# Designing a minibinder against a DUF669 protein

We begin with a helical minibinder of 76 residues, modelled against the strands and loops of its target, a DUF669 domain-containing protein from Alcaligenaceae. Every structure and binding outcome here is computed rather than measured.

The target: MRNYEFNEESARQAGASNYIDASGKYKGAFTLAKQVISRKGTEGIEFSFEADDGRTANFLQLWTFDADGKPLYGKKVLDALLCCARLKTLTAKEETIQGKNGPEKAIVFPGLVGRKIGLLLQKEGYIKSNGDPGYKFNIYASFHADTELMAVELLDGKTAPEMLPKVLEGMADKPAPTARQTTSQTTAMSENPADDW

The starting design: GLEEKREEILEKGKKLTPKMVDDALDEAEISGHREEIEDIAKLSDDELIKHIQKMPPAQQIYGYYLLYKREEEKQQ

Here is the predicted structure of the unmutated complex.
């Protein structure tokens, strides 16, 4: 049996949307890192991330090995991420986590949870199956949260964060691919069929 | 109209092998569209025909296959 006391800050949060909604630079920590395996055996890690301002991005994925065990580009991104989190080993553990349908077993990586990290998140648009616009985020780059150094700068012993501003300046939203996909980027970023009609 | 689009989609679906569809579903998953695959399976034939041209390429392949398999089942 529990008595409840009113909390003003909690009441203000009721009904608020608290998701990351733009490409940008974010400092925060992972709240979940779990193994994912695709239907054909491609292996990766799926992350949930909470920025310092409380906004979240879920379903961030890095695909690290193909079905034959060969490393993919996502393995390089993961290694840079681990460097920026100052972690040399990422140990898998089977745990029960909360899923859509109650508790479920998953292979997780607890060593990343709660570690401060900087991420450049890139918004990628797409057209949902119902025709509405949708979006997801890609981990474009990682950086050490306190210094803003990127992995190569950390490894080279640099002290000034020269790369991050340049990488951020070059990051753009990724447009939605379509069946009539041209190599042009101009139609995808402005395309919203419901708004154009 | 819709009947002409339906026939075009069925022709494309007829040419798909199980391996091509399996590859497309894996690509959709790796591209972060696993939930969209589930949503595509729930679309009626008319909805599928209406939306398929705007879907990402991997989802389009699944849509072509789905419409073709639904038509094939009607022949049983």
């Amino acid at each position: 049996m529990r008595n409840y006391e009113f909390n003003e800050e909690s009441a203000r949060q009721a009904g608020a949307s608290n998701y990351i909604d733009a490409s940008g630079k974010y400092k925060g920590a992972f709240t979940l890192a779990k193994q994912v395996i695709s239907r054909k055996g491609t292996e990766g890690i799926e992350f949930s991330f909470e920025a310092d301002d409380g906004r979240t991005a879920n379903f961030l994925q890095l695909w690290t090995f193909d079905a034959d065990g060969k490393p993919l580009y996502g393995k390089k991104v993961l290694d840079a991420l681990l460097c920026c989190a100052r972690l040399k080993t990422l140990t898998a553990k089977e745990e029960t986590i909360q899923g859509k349908n109650g508790p479920e077993k998953a292979i997780v990586f607890p060593g990343l949870v709660g570690r401060k990290i900087g991420l450049l998140l890139q918004k990628e648009g797409y057209i949902k199956s119902n025709g509405d616009p949708g979006y997801k985020f890609n981990i474009y780059a990682s950086f050490h949260a306190d210094t803003e150094l990127m992995a190569v700068e950390l490894l080279d012993g640099k002290t000034a964060p020269e790369m991050l501003p340049k990488v951020l300046e070059g990051m753009a939203d990724k447009p939605a691919p379509t069946a009539r996909q041209t190599t042009s980027q101009t139609t995808a970023m402005s395309e919203n069929p419901a708004d154009d009609w | 109209g819709l009947e002409e689009k339906r026939e075009e989609i069925l022709e494309k679906g007829k040419k798909l092998t199980p391996k091509m569809v399996d590859d497309a579903l894996d690509e959709a998953e790796i591209s972060g569209h696993r939930e969209e695959i589930e949503d595509i399976a729930k679309l009626s034939d008319d909805e599928l025909i209406k939306h398929i041209q705007k879907m990402p390429p991997a989802q389009q392949i699944y849509g072509y296959y789905l419409l073709y398999k639904r038509e094939e089942e009607k022949q049983q």

The binder sits mainly on two patches. At the first, its helix 2 brings D22, D23, L25, D26 and E29 to the target's S38, R39 and K40, while its I30 rests against target T42 and W63. At the second, binder H33 and E36 in helix 3, H51 and K54 in helix 4, and the loop residues L43 and M55 meet the target stretch from Y126 to G131.

Each round makes changes to the best binder so far, the incumbent, and is judged against it.

Round 1. We change E to T at position 29, I to R at position 30 and E to Y at position 36, and the result is a large predicted loss. In the starting design, E29 hydrogen-bonds to the backbone of target R39, I30 lies against target W63, and E36 hydrogen-bonds to target S129. The variant cannot be placed reliably, perhaps because both patches are disturbed at once.

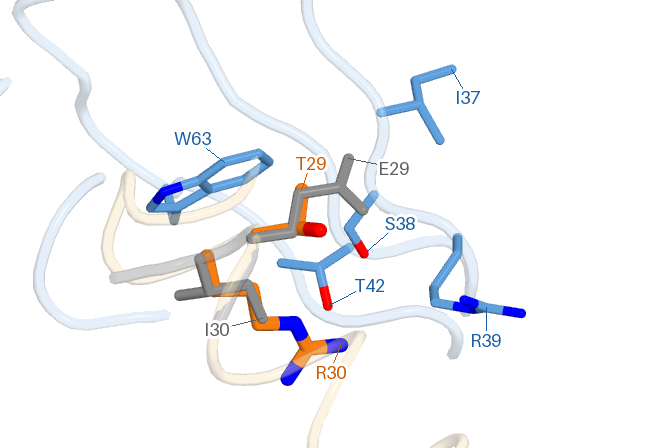
I to R at position 30 and E to T at position 29, overlaid on the incumbent's pose near target S38, R39, T42 and W63, with old side chains gray, new ones orange and target residues blue. Only one of the repeated predictions is pictured each time, with dashes for its possible hydrogen bonds; a bond that most other predictions lack is treated as absent in the text.

Round 2. Next come D to N at position 26, D to L at position 39 and K to L at position 54, which are predicted to be strongly deleterious. Binder D26 hydrogen-bonds to target S38 and the backbone of R39 and K40, a natural job for a carboxylate beside a basic loop. Removing its charge may matter, but K54, which leans on target I127, changes too, and no dependable pose emerges to tell us more.

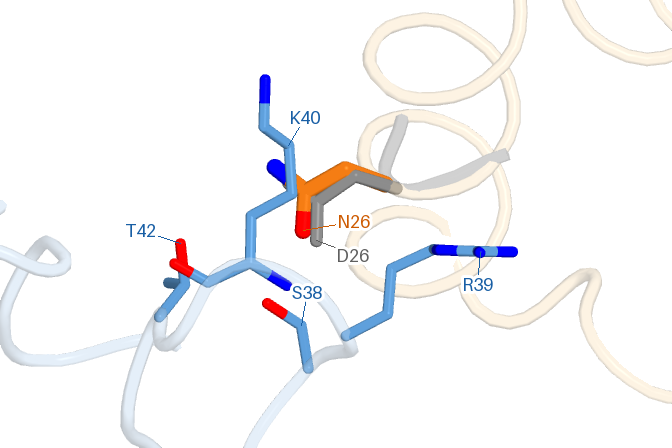
D to N at position 26, overlaid on the incumbent's pose beside target S38, R39, K40 and T42.

Round 3. Changing S to A at position 31, D to R at position 39 and Q to R at position 53 brings a large predicted loss. The original residues only graze target K136, S129 and A179, respectively, and the variant's placement is uncertain. Added positive charge might suit this basic site poorly, but the contacts themselves do not explain the result.

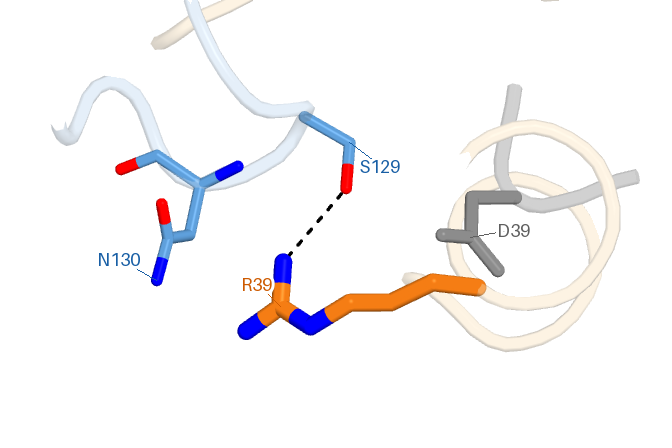
D to R at position 39, with target S129 and N130.

Round 4. The changes are I to K at position 30 and M to W at position 55, and they give a predicted gain. K30 keeps the contacts with target T42 and W63, including a hydrogen bond from its own backbone to W63, and also reaches target S38. W55 rests on target S129 as methionine did, and adds hydrogen bonds to the backbone of K128 and S129. Tryptophan's ring NH offers a donor that methionine lacks, which plausibly helps, though neither change is tested alone. Both are carried forward in the new incumbent.

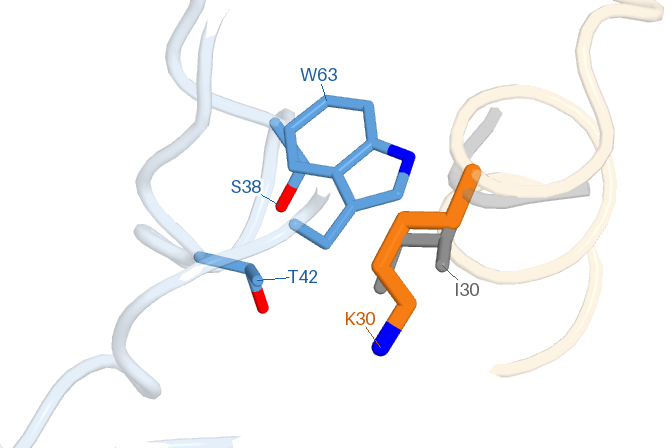
I to K at position 30, with target S38, T42 and W63.

Round 5. We try L to F at position 16, E to Y at position 29 and Y to L at position 64, for a large predicted loss. Y29 trades the hydrogen bond to target R39's backbone for one to I37's, and lies against target I37, S38 and W63. The binder shifts, and its positions 16, 61 and 64 all lose contact with target W197. The new aromatic contacts apparently do not make up for this.

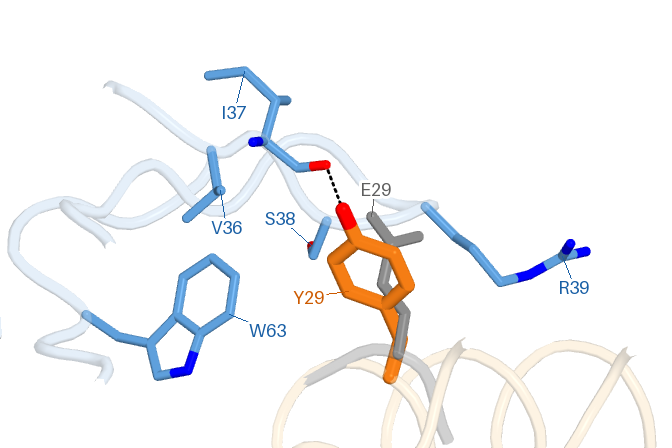
E to Y at position 29, with target I37, S38, R39 and W63.

Round 6. Together, H to W at position 33 and K to V at position 54 are predicted to be highly deleterious. In the incumbent, H33 sits against target Y126 and K54 against target I127. A bulkier ring and a shorter, branched side chain may fit that strand poorly, but the variant has no trustworthy pose in which to check.

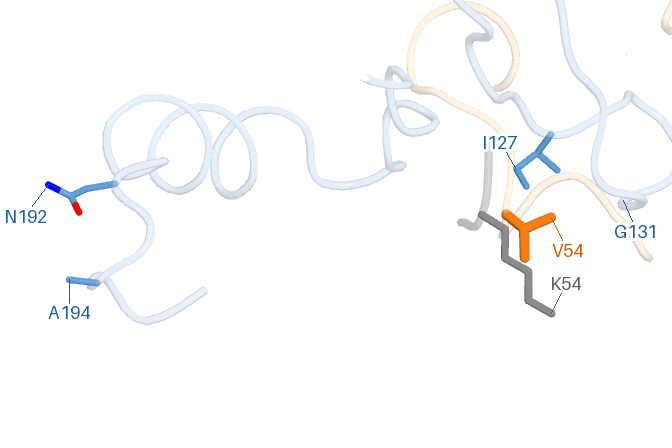
K to V at position 54, with target I127, G131, N192 and A194.

Round 7. With L to M at position 25, S to V at position 31 and P to A at position 57, we get a large predicted loss. Of the original residues, only L25 makes a firm contact, against target R39. The variant cannot be positioned with confidence, and the contacts leave so large an effect unexplained.

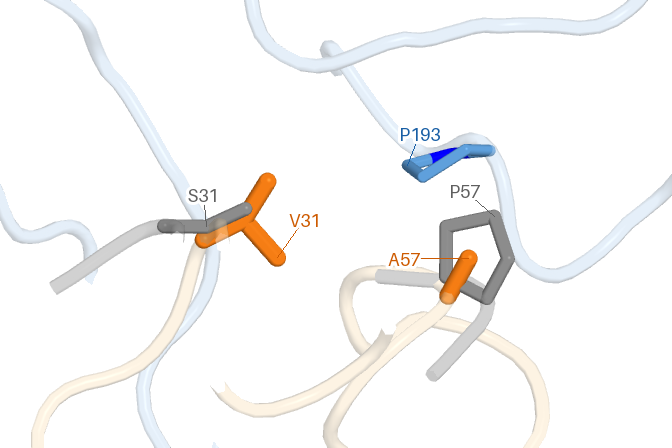
P to A at position 57 and S to V at position 31, overlaid on the incumbent's pose with target P193.

Round 8. Now take K to I at position 30, K to R at position 54 and W to F at position 55: a predicted loss. I30 gives up the contact with target S38, while R54 still meets target I127. F55 stays against target S129 but lacks tryptophan's hydrogen bonds to the backbone there, and binder E36 loses a hydrogen bond to S129. This suggests that position 55 supplies more than aromatic bulk, although the changes are not separated.

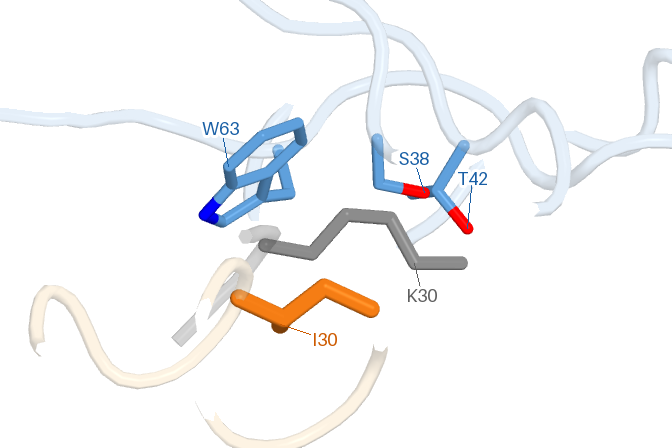
K to I at position 30, with target S38, T42 and W63.

Round 9. We change K to E at position 19, M to E at position 20 and D to E at position 22, and the set is predicted to be beneficial. Binder K19 placed a positive charge near target K40, whereas E19 forms a salt bridge with it. E22 keeps the salt bridge to target R39, binder E29 gains one to the same arginine, and E20 makes no lasting contact. Turning repulsion into attraction is a likely contributor, and all three changes pass into the new incumbent.

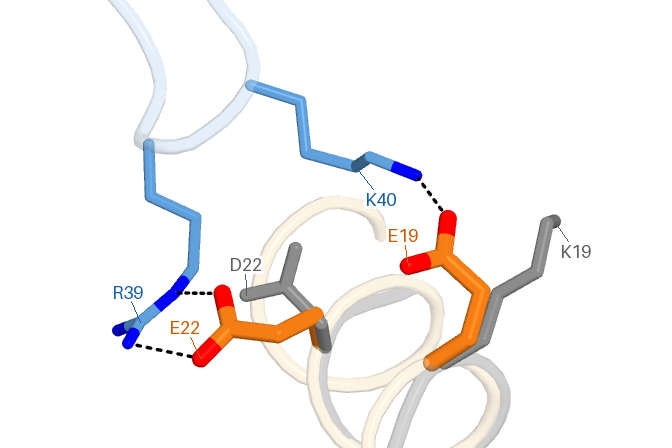
D to E at position 22 and K to E at position 19, with target R39 and K40.

Round 10. Pairing E to I at position 19 with L to Q at position 25 produces a predicted loss. Isoleucine cannot keep the salt bridge to target K40. Q25 still lies along target R39, but binder E22 loses its salt bridge there. Weaker charge pairing with this loop is a reasonable reading.

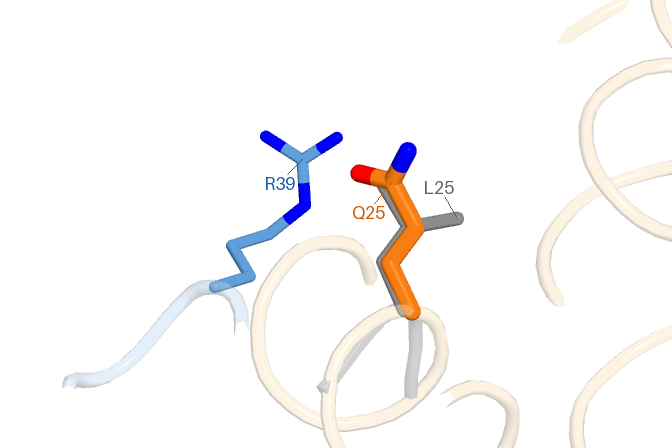
L to Q at position 25, with target R39.

Round 11. Here K to A at position 30, I to L at position 40 and K to F at position 54 are predicted to be strongly deleterious. K30 spans target S38, T42 and W63, a reach alanine is unlikely to match. But K54's contact with target I127 is also at stake, and with no reliable pose we cannot divide the blame.

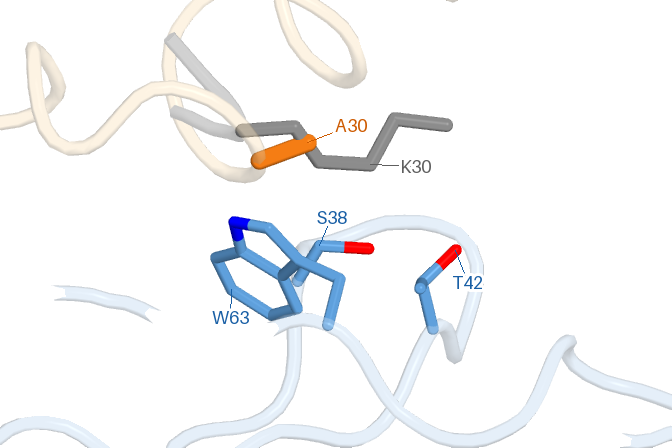
K to A at position 30, overlaid on the incumbent's pose with target S38, T42 and W63.

Round 12. For L to E at position 25 and E to S at position 36, the predicted loss is large. E36 lay against target Y126 and K128 and hydrogen-bonded to both the side chain and backbone of S129. Serine holds none of these contacts, presumably because it is too short. E25 still touches target R39, though binder E22 loses its salt bridge to that residue.

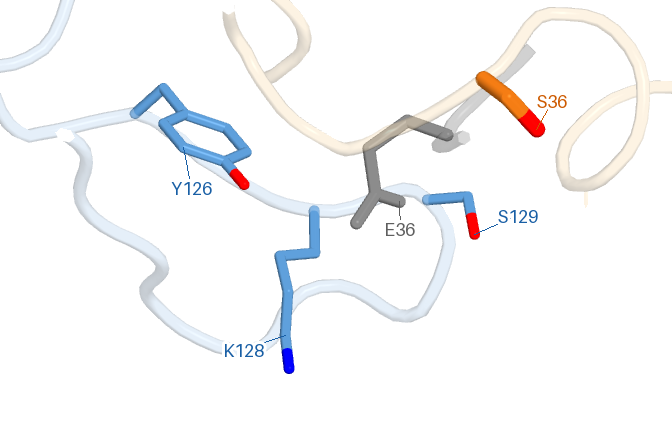
E to S at position 36, with target Y126, K128 and S129.

Round 13. Changing E to L at position 29 and R to Y at position 34 leads to a large predicted loss. L29 settles against target S38 and W63, giving up the salt bridge and backbone hydrogen bond with target R39. Position 34 only skims the target either way. Nonpolar contact at position 29 seems a poor substitute for those polar bonds.

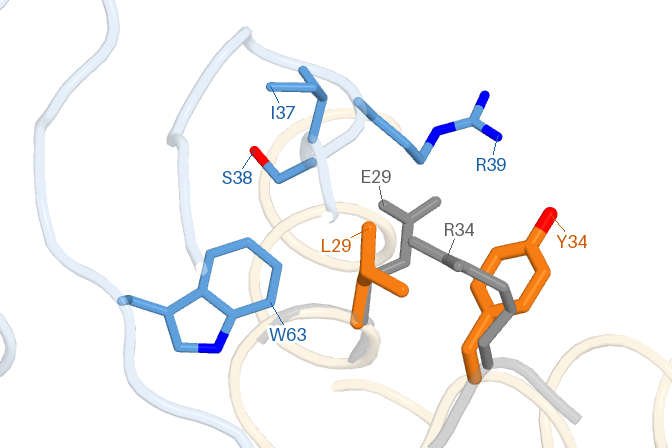
E to L at position 29 and R to Y at position 34, with target I37, S38, R39 and W63.

Round 14. We try S to D at position 31 and E to Q at position 35, which are predicted to be about neutral. The backbone of D31 hydrogen-bonds to target K136, and Q35 hydrogen-bonds to target K100, where the earlier residues made only glancing contact. New hydrogen bonds need not pay, perhaps because they replace bonds to water. The incumbent stays.

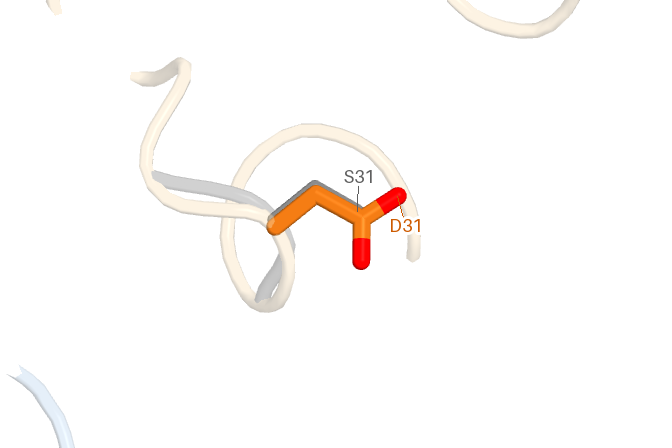
S to D at position 31, with no target residue near enough to be drawn.

Round 15. The combination of E to K at position 36 and W to N at position 55 is predicted to be severely deleterious. Both original residues hydrogen-bond to the target around S129. Reversing one's charge and shrinking the other probably undoes that arrangement, though the variant's pose is too uncertain to show it.

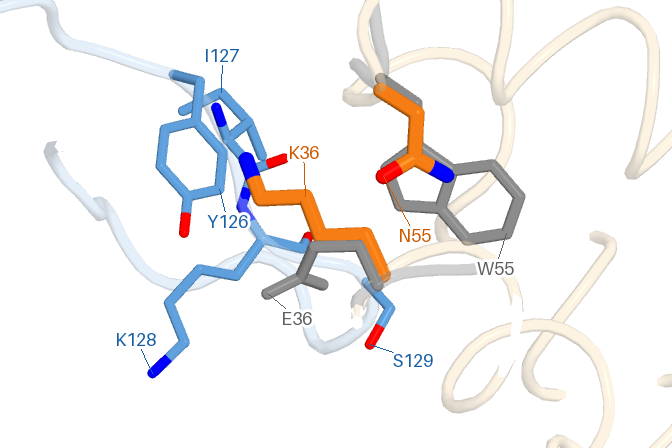
E to K at position 36 and W to N at position 55, overlaid on the incumbent's pose with target Y126 through S129.

Round 16. Next, E to Q at position 29, K to I at position 30 and H to W at position 33 give a large predicted loss. Q29 still bonds to the backbone of target R39 but cannot form the salt bridge. I30 keeps all of lysine's contacts this time, and W33 spreads over target E124, Y126 and K136. Meanwhile, binder E36 loses a hydrogen bond to target S129 and binder K54 leaves target I127, so the larger ring may be gaining contact at its neighbors' expense.

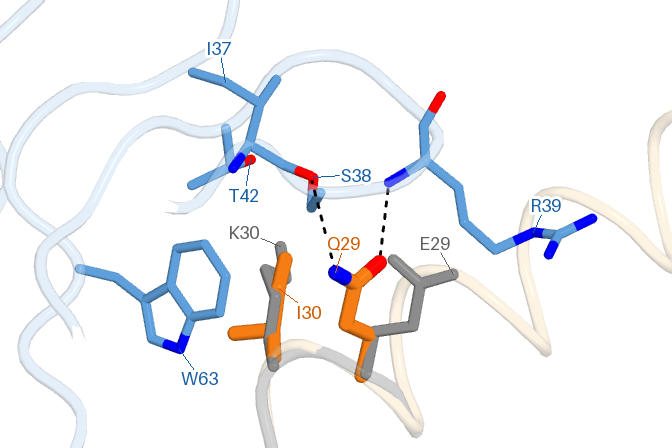
K to I at position 30 and E to Q at position 29, with target I37, S38, R39, T42 and W63.

Round 17. With H to D at position 33 and E to G at position 36, there is a large predicted loss. D33 now only brushes target Y126, G36 hardly meets target S129, and binder K54 comes away from target I127. Much of the second patch is vacated, and glycine may also loosen helix 3.

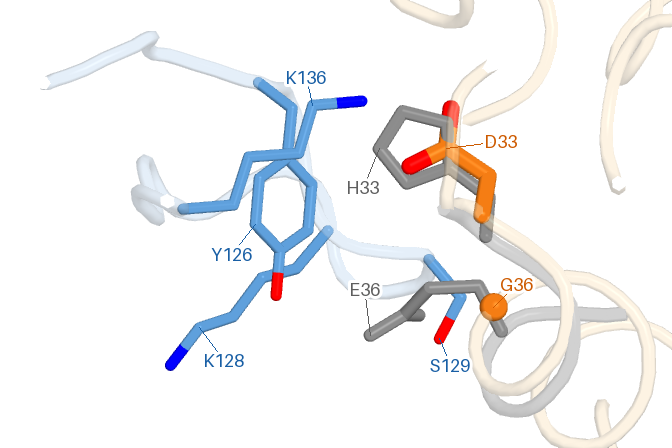
E to G at position 36 and H to D at position 33, with target Y126, K128, S129 and K136.

Round 18. The changes E to D at position 35, E to A at position 36 and L to I at position 48 are predicted to be deleterious. D35 gains a salt bridge with target K100, and position 48 has no stable target contact before or after. A36 keeps only a faint touch on target S129, so the new salt bridge appears not to repay the loss of glutamate's contacts.

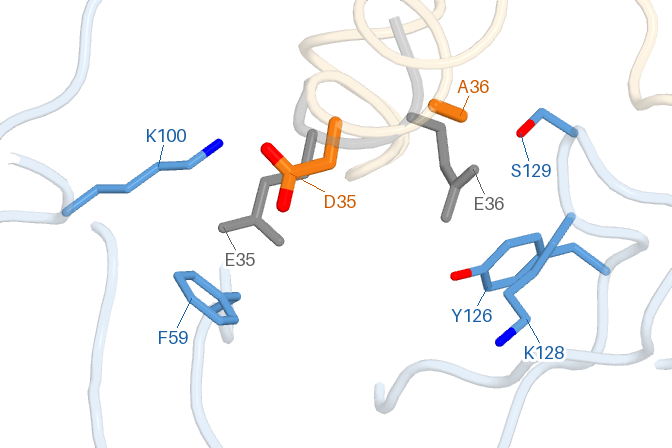
E to A at position 36 and E to D at position 35, with target F59, K100, Y126, K128 and S129.

The best design overall comes from round 9 and represents a large predicted gain over the start. It carries K30 and W55 from round 4, together with E19, E20 and E22.

The final design: GLEEKREEILEKGKKLTPEEVEDALDEAEKSGHREEIEDIAKLSDDELIKHIQKWPPAQQIYGYYLLYKREEEKQQ

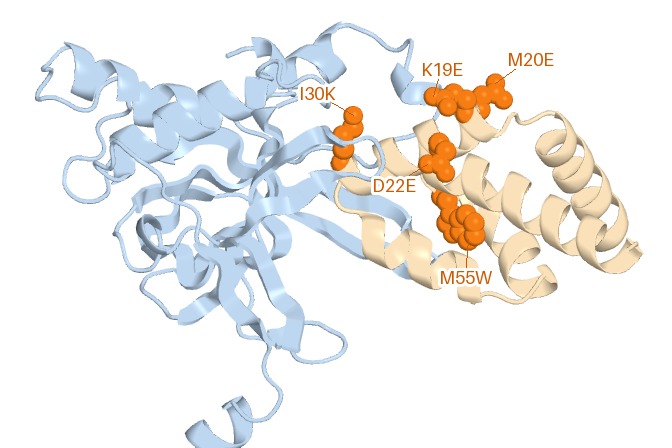
The whole final complex, with the target pale blue, the binder pale orange and the side chains that differ from the start as orange spheres.

So what does this target want? At its R39 and K40 loop, the predictions favor an acidic helix face: salt bridges from binder positions 19, 22, 23 and 29, an aspartate at 26 bonding to the loop backbone, and a leucine at 25 alongside the arginine. At binder position 30, they favor a side chain large enough to lie across target T42 and W63, which is lysine in the best design.

At target Y126 to G131, they favor a glutamate at binder position 36 and a tryptophan at 55, both able to reach and hydrogen-bond to S129, supported by binder H33, H51 and K54.

They disfavor positive charge facing target K40, removing the charge at binder position 26 or 29, and replacing binder H33, E36 or K54. Since the changes always come in groups, each preference is an inference, but the predictions repeatedly favor preserving the polar bonds at both patches over trading them for new contacts nearby.